# Designing a minibinder for a DUF86 domain-containing protein

The surface that the binder covered was a mostly helical patch on a DUF86 domain-containing protein from Eubacteriales, where hydrophobic side chains lay beside threonines and acidic residues. All structures and binding outcomes described here were computed predictions, not measurements.

Target sequence: MTIPNRDIQILQKIQGYCDDIMFTHTEYDRNYNTFCSNPTYRNAIALCLLQIGELVKKLSDEFVQSHTTIPWKAIRGMRNVVAHEYGHIDIDTIWETSETGIIELRDFCAAQIRLQQGQNSFSDLTIS

Starting binder sequence: DEQEERDEREFNRMTAEYRRLKRQGASKEEIIAILRKMVSFYEEHLPNSNPRIGAIWWWAQAELARLQ

This is the structural model for those sequences.
Amino acid sequence: MTIPNRDIQILQKIQGYCDDIMFTHTEYDRNYNTFCSNPTYRNAIALCLLQIGELVKKLSDEFVQSHTTIPWKAIRGMRNVVAHEYGHIDIDTIWETSETGIIELRDFCAAQIRLQQGQNSFSDLTIS
Amino acid sequence: DEQEERDEREFNRMTAEYRRLKRQGASKEEIIAILRKMVSFYEEHLPNSNPRIGAIWWWAQAELARLQ
Repeated sequence: MTIPNRDIQILQKIQGYCDDIMFTHTEYDRNYNTFCSNPTYRNAIALCLLQIGELVKKLSDEFVQSHTTIPWKAIRGMRNVVAHEYGHIDIDTIWETSETGIIELRDFCAAQIRLQQGQNSFSDLTIS
Repeated sequence: DEQEERDEREFNRMTAEYRRLKRQGASKEEIIAILRKMVSFYEEHLPNSNPRIGAIWWWAQAELARLQ
């Protein structure tokens, strides 16, 4: 299957936000109590989750339908996690969704990007 | 509809129970058991019904896989 260049560009952006989440957790020592008391920490994570949810909506239908091991509809739901609680942030849901699933999504993006790079390198060799 | 709302409330109760067990320092086995309940309940009753619950399910299945 050929991965469109636009989908790869979207995956690169998603990977960047996943990396930002992981970096932010490292900067605050993955401390749940700090997460609960520090809006700078929470807002940084929440912004990244929001952007990931928006970017997933832009992936082509063909790409989404051919990669069903990733629950794309559920990942789009991260926008609703961030925006759901008027006046009251759902801190625990944001904390939970910013952990294990983000690592898996980041690794998926990296793998797809590397597959594209290998395909481009093979194509270059066959052209010359 | 009323059944979907009841199912969403039940999933939310399981999520709250998970959080309670975590705060209490529950064993790894107890955490795995509640995560299994959440994942199974979602897949049977709630797939694609509520995006926020879907995000929680996504995290729960990833955490379950990590712990097993």

The 68-residue binder met the target mainly through its third helix, with Arg19 reaching in from the first. Each variant was made from the best design so far, initially the starting sequence, and compared with it. Below, residues numbered up to 68 are the binder's, and higher numbers are the target's.

Variant 1. Phenylalanine went in place of Trp58 and asparagine in place of Arg66, both in the third helix. Trp58 had nestled among the target's Pro71, Ile75, Met78, Gly101, Ile102 and Leu105, while Arg66 rested on Thr100. Given these changes, the model expected diminished binding. It found no reliable placement for the binder, perhaps because the smaller ring underfilled that hydrophobic pocket.

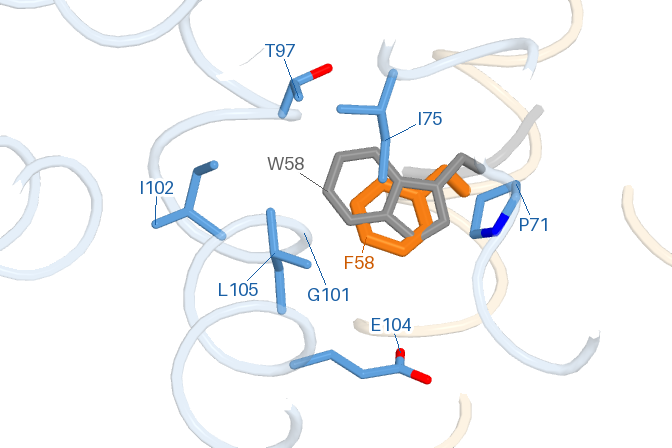
Phenylalanine (orange) in place of the binder's Trp58 (gray), with target residues including Pro71, Ile75 and Leu105 in blue. The close-ups each come from a single predicted structure, whose polar contacts are dashed; a bond that most other predictions lack is treated as absent in the text.

Variant 2. Histidine went in place of Arg19 and glutamine in place of the loop residue Asn48. Arg19 had lain against the target's Asp92, hydrogen-bonded to Thr93 and formed a salt bridge with Glu96, whereas Asn48 only grazed Lys73. The predicted change in binding was a decrease. The complex became uncertain, possibly because histidine, shorter and mostly uncharged, could not serve that acidic patch.

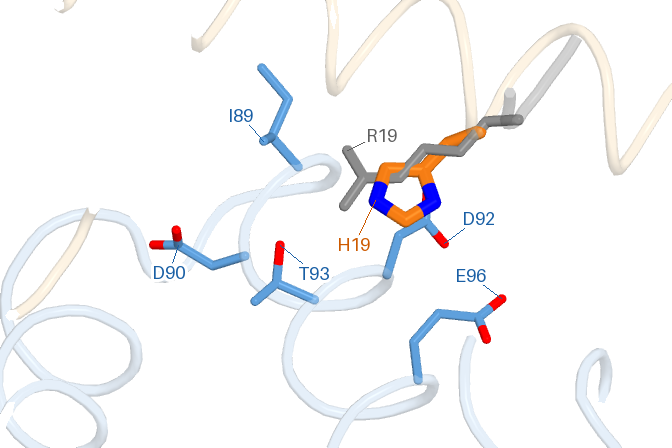
Histidine in place of Arg19, near the target's Asp92, Thr93 and Glu96.

Variant 3. The third helix received lysine in place of Arg52 and methionine in place of Glu63. Arg52 had touched the target's His84 and formed a salt bridge with Asp90, and Glu63 had hydrogen-bonded to Thr100. Upon these changes, the complex was predicted to form about as readily, and they were not kept. Lys52 retained the salt bridge and met Val81, while Met63 lay on Thr100. Pro51 gained contact with Gly77, and Trp59 lost its hydrogen bond to the Glu96 backbone, so gains and losses may have balanced.

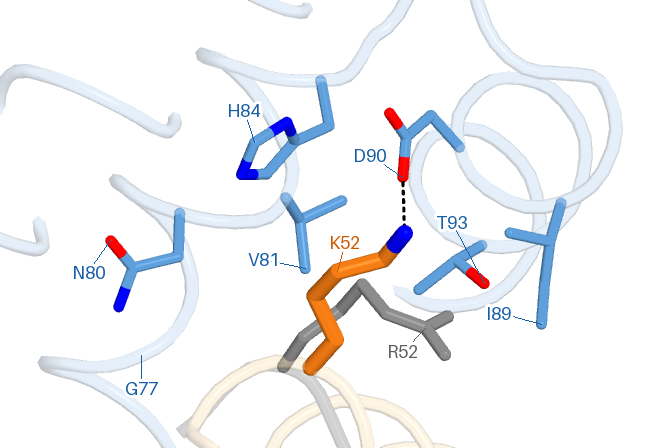
Lysine in place of Arg52, near the target's Val81, His84 and Asp90.

Variant 4. Arginine went in place of Ile56, which had leaned from the third helix onto the target's Thr93, and aspartate in place of Glu63, the partner of Thr100. This variant was predicted to bind less avidly than the best design so far. No dependable binding mode emerged. A long, charged side chain may have fitted poorly beside Thr93, though the shortened acid could also have mattered.

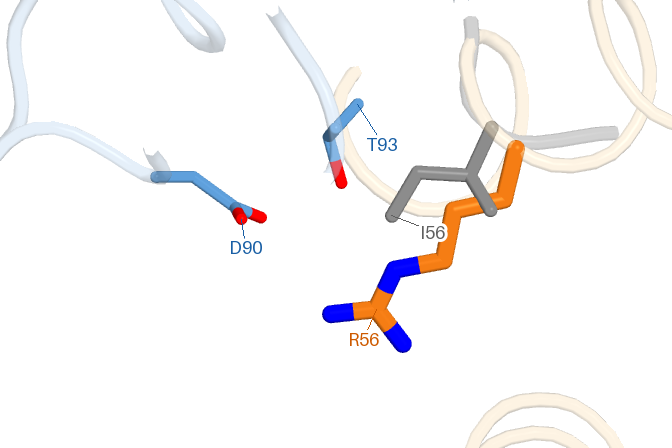
Arginine in place of Ile56, near the target's Asp90 and Thr93.

Variant 5. Phenylalanine went in place of Arg19 and glutamate in place of Ile56, both former neighbors of the target's Thr93. The prediction suggested that these changes rendered the binder less potent. Its position was left unresolved. Removing a positive charge and adding a negative one plausibly disfavored a surface bearing Asp90, Asp92 and Glu96.

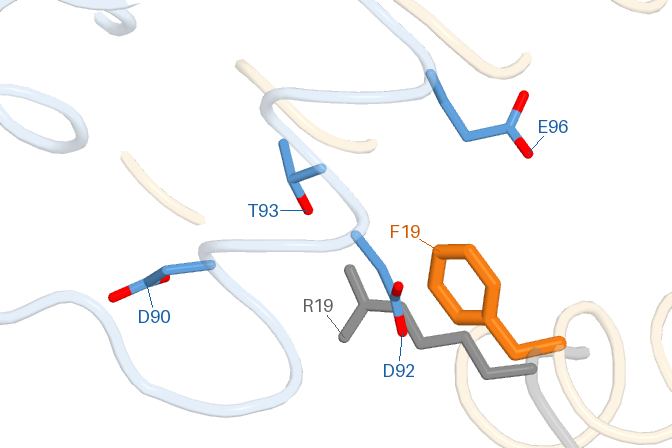
Phenylalanine in place of Arg19, near the target's Asp92, Thr93 and Glu96.

Variant 6. Isoleucine went in place of Arg52, the partner of the target's Asp90, and tyrosine in place of Trp57, which had covered Pro71 and Ala74 from the third helix. Predicted binding after these changes was, tentatively, reduced. There was no trustworthy complex to inspect. Isoleucine's branching near the backbone may have suited the site poorly, or tyrosine may have covered less hydrophobic surface.

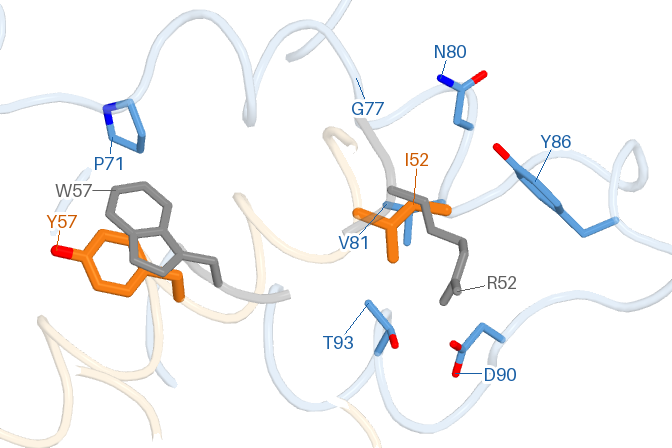
Isoleucine in place of Arg52 and tyrosine in place of Trp57, with target residues including Pro71, Val81 and Asp90.

Variant 7. Leucine went in place of Arg52 and alanine in place of Trp59. Arg52 had paired with the target's Asp90, while Trp59 had lain against Glu96 and hydrogen-bonded to its backbone. Given these changes, the model expected greatly improved binding, and both were carried forward. Leu52 rested on Asp90 and Thr93. Ala59 fitted against Glu96 and Thr97, its backbone hydrogen-bonding to Thr100. Trp58 gained a hydrogen bond to Glu104 and Pro51 met Gly77, although Thr100 lost its bond with Glu63 and its contact with Arg66. Removing the bulky ring may have let the helix settle closer, but neither change was tested alone.

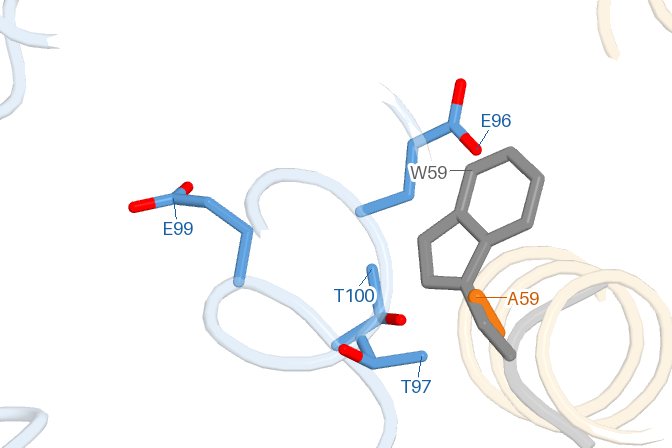
Alanine in place of Trp59, near the target's Glu96, Thr97 and Thr100.

Variant 8. Histidine went in place of Arg19, still paired with the target's Glu96, and methionine in place of Trp58. That tryptophan had now been sitting among Pro71, Ile75, Met78, Thr97 and Gly101, bonded to Glu104. The computed effect on binding was a large decrease. The binder could not be placed reliably. Methionine lacked both the broad ring and its hydrogen-bond donor, which probably compounded the loss of arginine.

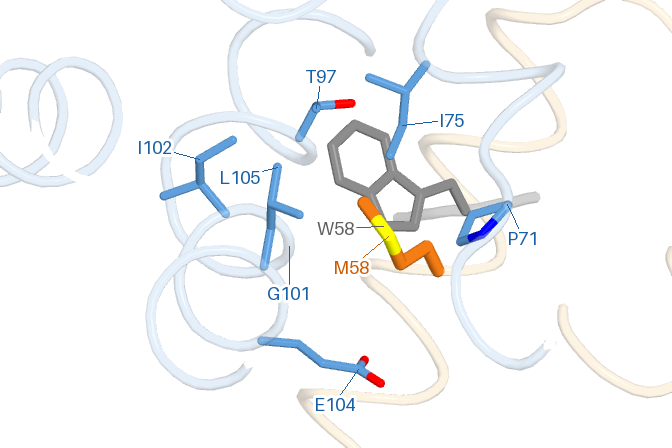
Methionine in place of Trp58, near the target's Pro71, Ile75 and Glu104.

Variant 9. The third helix received histidine in place of Ala55 and lysine in place of Ala59. Ala55 had skimmed the target's Met78, Val81, Thr93 and Thr97, and Ala59 had met Glu96, Thr97 and Thr100. Upon these changes, the complex was predicted to form far less readily. No clear arrangement appeared. Although lysine complemented the nearby acids in charge, larger side chains may have held the helix away.

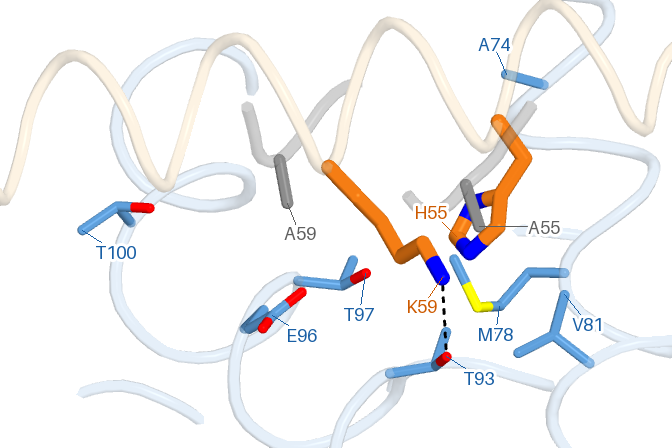
Histidine in place of Ala55 and lysine in place of Ala59, near the target's Met78, Glu96 and Thr97.

Variant 10. Tyrosine went in place of Arg19 at the target's acidic patch, and leucine in place of Trp58 in its hydrophobic pocket. This variant was expected to bind far less avidly than the best design so far. Its docking was uncertain. Leucine presumably filled less of the pocket, and tyrosine could not replace the salt bridge.

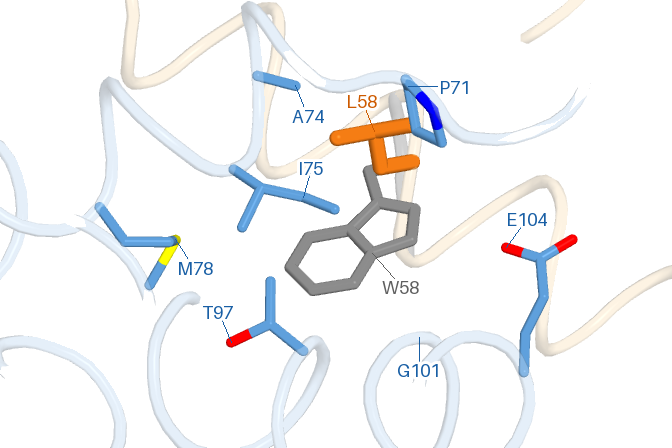
Leucine in place of Trp58, overlaid on the earlier design's pose near the target's Ile75, Met78 and Glu104.

Variant 11. Aspartate went in place of Arg19, the partner of the target's Glu96, and glutamate in place of Ile56, which had touched Thr93. By the model's estimate, these changes left the binder much less potent. No convincing complex resulted, probably because the new acids faced an already acidic surface.

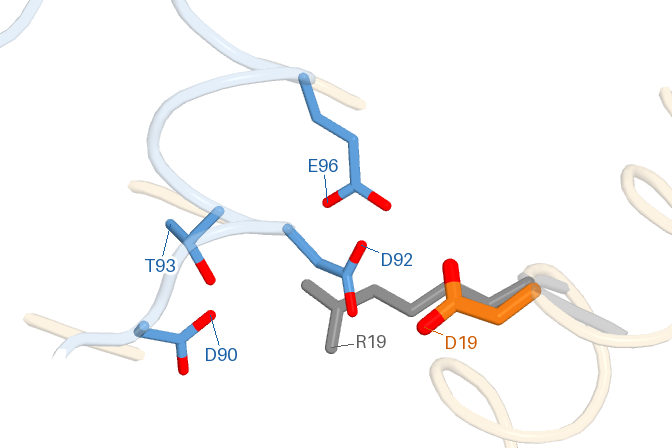
Aspartate in place of Arg19, overlaid on the earlier design's pose near the target's Asp92 and Glu96.

Variant 12. Alanine went in place of Arg19, which had engaged the target's Asp92, Thr93 and Glu96, and isoleucine in place of Asn48, by then hydrogen-bonded to Lys73. Modelled binding afterward appeared sharply reduced. The binder's location was doubtful, perhaps because neither new side chain could make the old polar contacts.

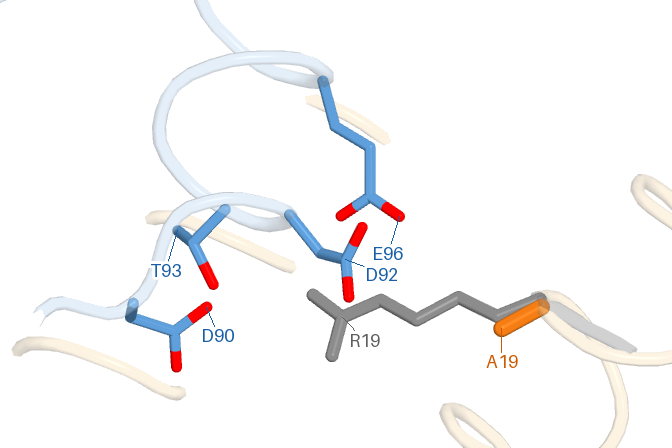
Alanine in place of Arg19, overlaid on the earlier design's pose near the target's Thr93 and Glu96.

Variant 13. Tryptophan went in place of Asn48, the partner of the target's Lys73, and serine in place of Ile56, the neighbor of Thr93. Given these changes, the model expected essentially unaltered binding, and they were not kept. Each new residue only brushed the old partner, while Leu52 gained contact with Val81. Neither original contact seemed essential, so the earlier trouble at position 56 may have come from charge, length or the accompanying changes.

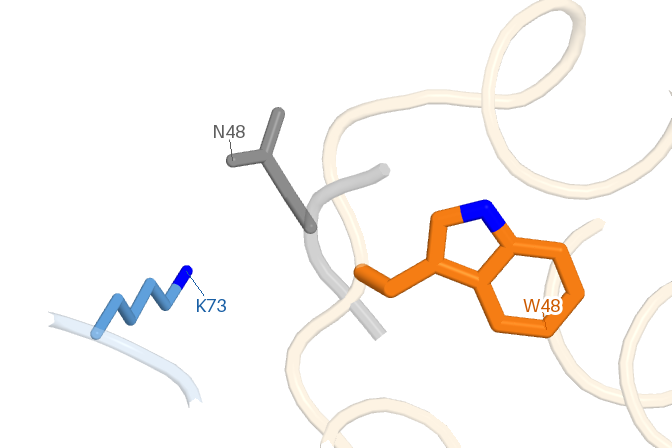
Tryptophan in place of Asn48, near the target's Lys73.

Variant 14. Lysine went in place of Arg19 at the acidic patch, and glutamine in place of Arg66, which had only just reached the target's Ile103. The predicted change in binding was a steep decrease. The binder shifted, with Lys19 meeting Ile89 instead of arginine's partners, and Leu52 and Ile56 leaving Thr93. Gln66 hydrogen-bonded to Thr100, Ala55 met Met78, Trp58 met Ala74, and Asn48 exchanged its bond to Lys73 for a backbone one. These gains apparently did not offset the lost grip around Thr93.

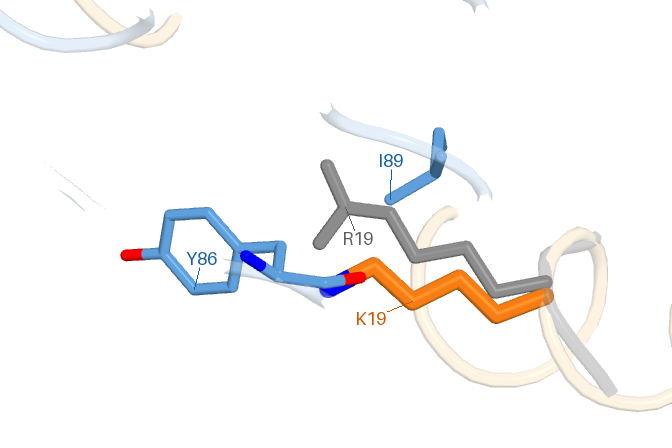
Lysine in place of Arg19, with the old binder overlaid on the new pose near the target's Tyr86 and Ile89.

Variant 15. The third helix received tyrosine in place of Ala55, which had lightly touched the target around Met78 and Thr97, and aspartate in place of Ala62, which had sat on Thr100. Upon these changes, the modelled complex formed far less readily. Its geometry was unresolved. Tyrosine may have crowded the interface, and aspartate may have been repelled by nearby acids.

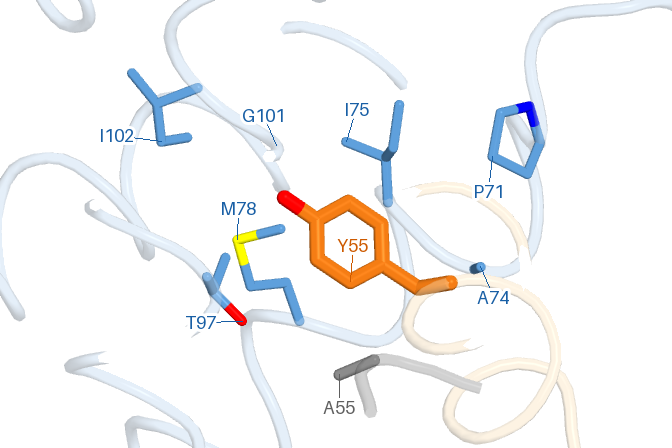
Tyrosine in place of Ala55, near the target's Ala74, Met78 and Thr97.

Variant 16. Alanine went in place of Glu44, a second-helix residue without lasting target contact, and aspartate in place of Pro51, which had met the target's Gly77 and Asn80 from the third helix. This variant was predicted to bind more avidly than the best design so far, and both changes were carried forward. Asp51 kept proline's contacts and added a hydrogen bond to Asn80, while Asn48 lost its bond to Lys73. The new bond was a plausible cause, although an indirect contribution from Ala44 remained possible.

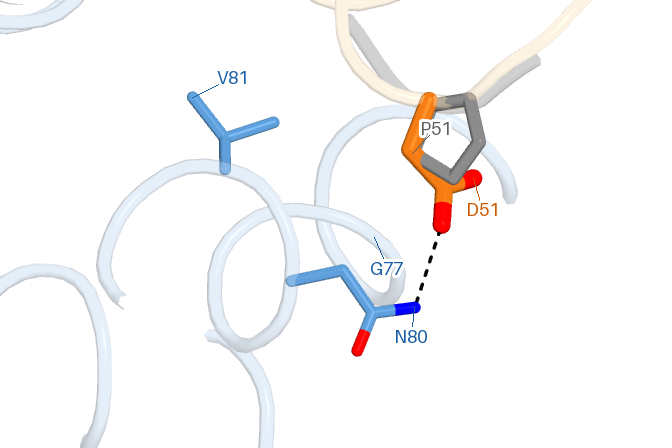
Aspartate in place of Pro51, near the target's Gly77, Asn80 and Val81.

Variant 17. Lysine went in place of Arg19, which had bonded to the target's Thr93 and Glu96, and histidine in place of Gln61, a third-helix residue hydrogen-bonded to Glu104. The prediction suggested a far less potent binder. Lys19 formed a salt bridge with Asp92 but missed Thr93 and Glu96, His61 scarcely reached Glu104, and Ala59 lost contact with Thr97. Lysine seemingly could not span the partners of arginine's broad guanidinium group, though the lost Glu104 bond may also have counted.

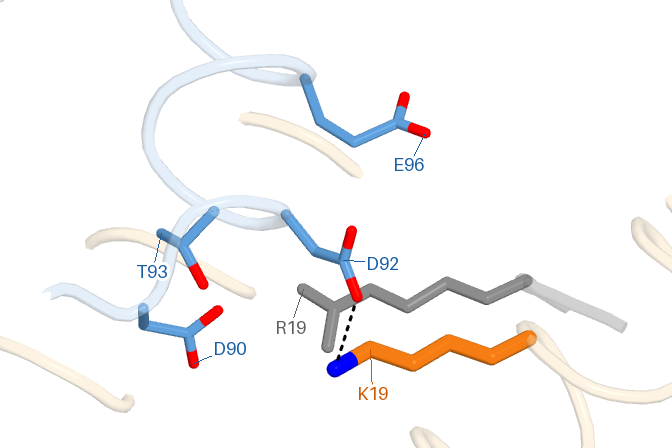
Lysine in place of Arg19, near the target's Asp92, Thr93 and Glu96.

Variant 18. The third helix received arginine in place of Gly54, which had grazed the target's Ala74, and serine in place of the pocket-filling Trp58. Computed binding after these changes appeared greatly reduced. No reliable placement was found. Serine probably left the pocket empty, while arginine may have added bulk where there was little room.

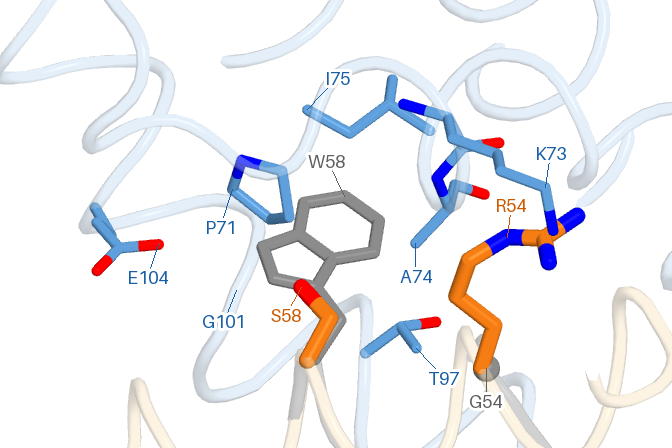
Serine in place of Trp58 and arginine in place of Gly54, overlaid on the earlier design's pose near the target's Pro71, Ala74 and Ile75.

The best design overall was variant 16, predicted to bind far better than the start and with a confidently modelled interface. It carried alanine in place of Glu44, aspartate in place of Pro51, leucine in place of Arg52 and alanine in place of Trp59.

Final binder sequence: DEQEERDEREFNRMTAEYRRLKRQGASKEEIIAILRKMVSFYEAHLPNSNDLIGAIWWAAQAELARLQ

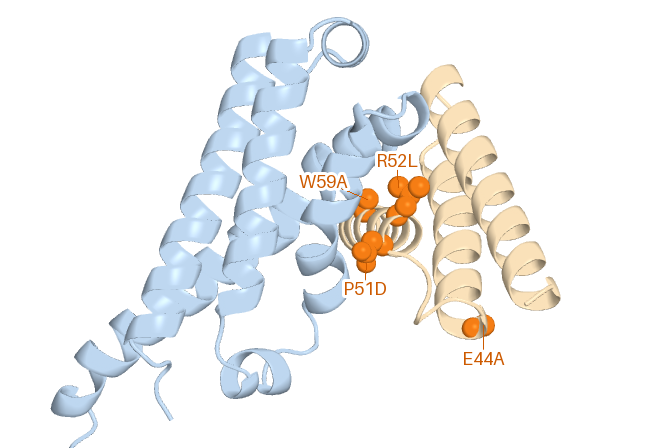
The final complex, with the target pale blue, the binder pale orange and the side chains that differ from the start as orange spheres.

Against this target, the predictions favored a binder with tryptophan at position 58, filling the hydrophobic pocket and bonding to the target's Glu104, and arginine at 19, spanning Asp92, Thr93 and Glu96. Every variant that replaced either fared worse, even with lysine at 19, although each also carried a second change. The predictions also favored small residues at binder positions 54, 55, 59 and 62, where the third helix approached the target. The largest gain came from alanine at 59 together with leucine at 52, and a further gain from aspartate at 51, bonded to the target's Asn80, together with alanine at 44.

The binder's Trp57 over Pro71 and Ala74, and its Gln61 bonded to Glu104, seemed worth retaining, whereas positions 48, 56 and 63 tolerated some substitution. The predictions disfavored variants that shrank the pocket residue, added bulk along the close-fitting helix face, or placed acids at binder positions 19 and 56, opposite the target's acidic patch.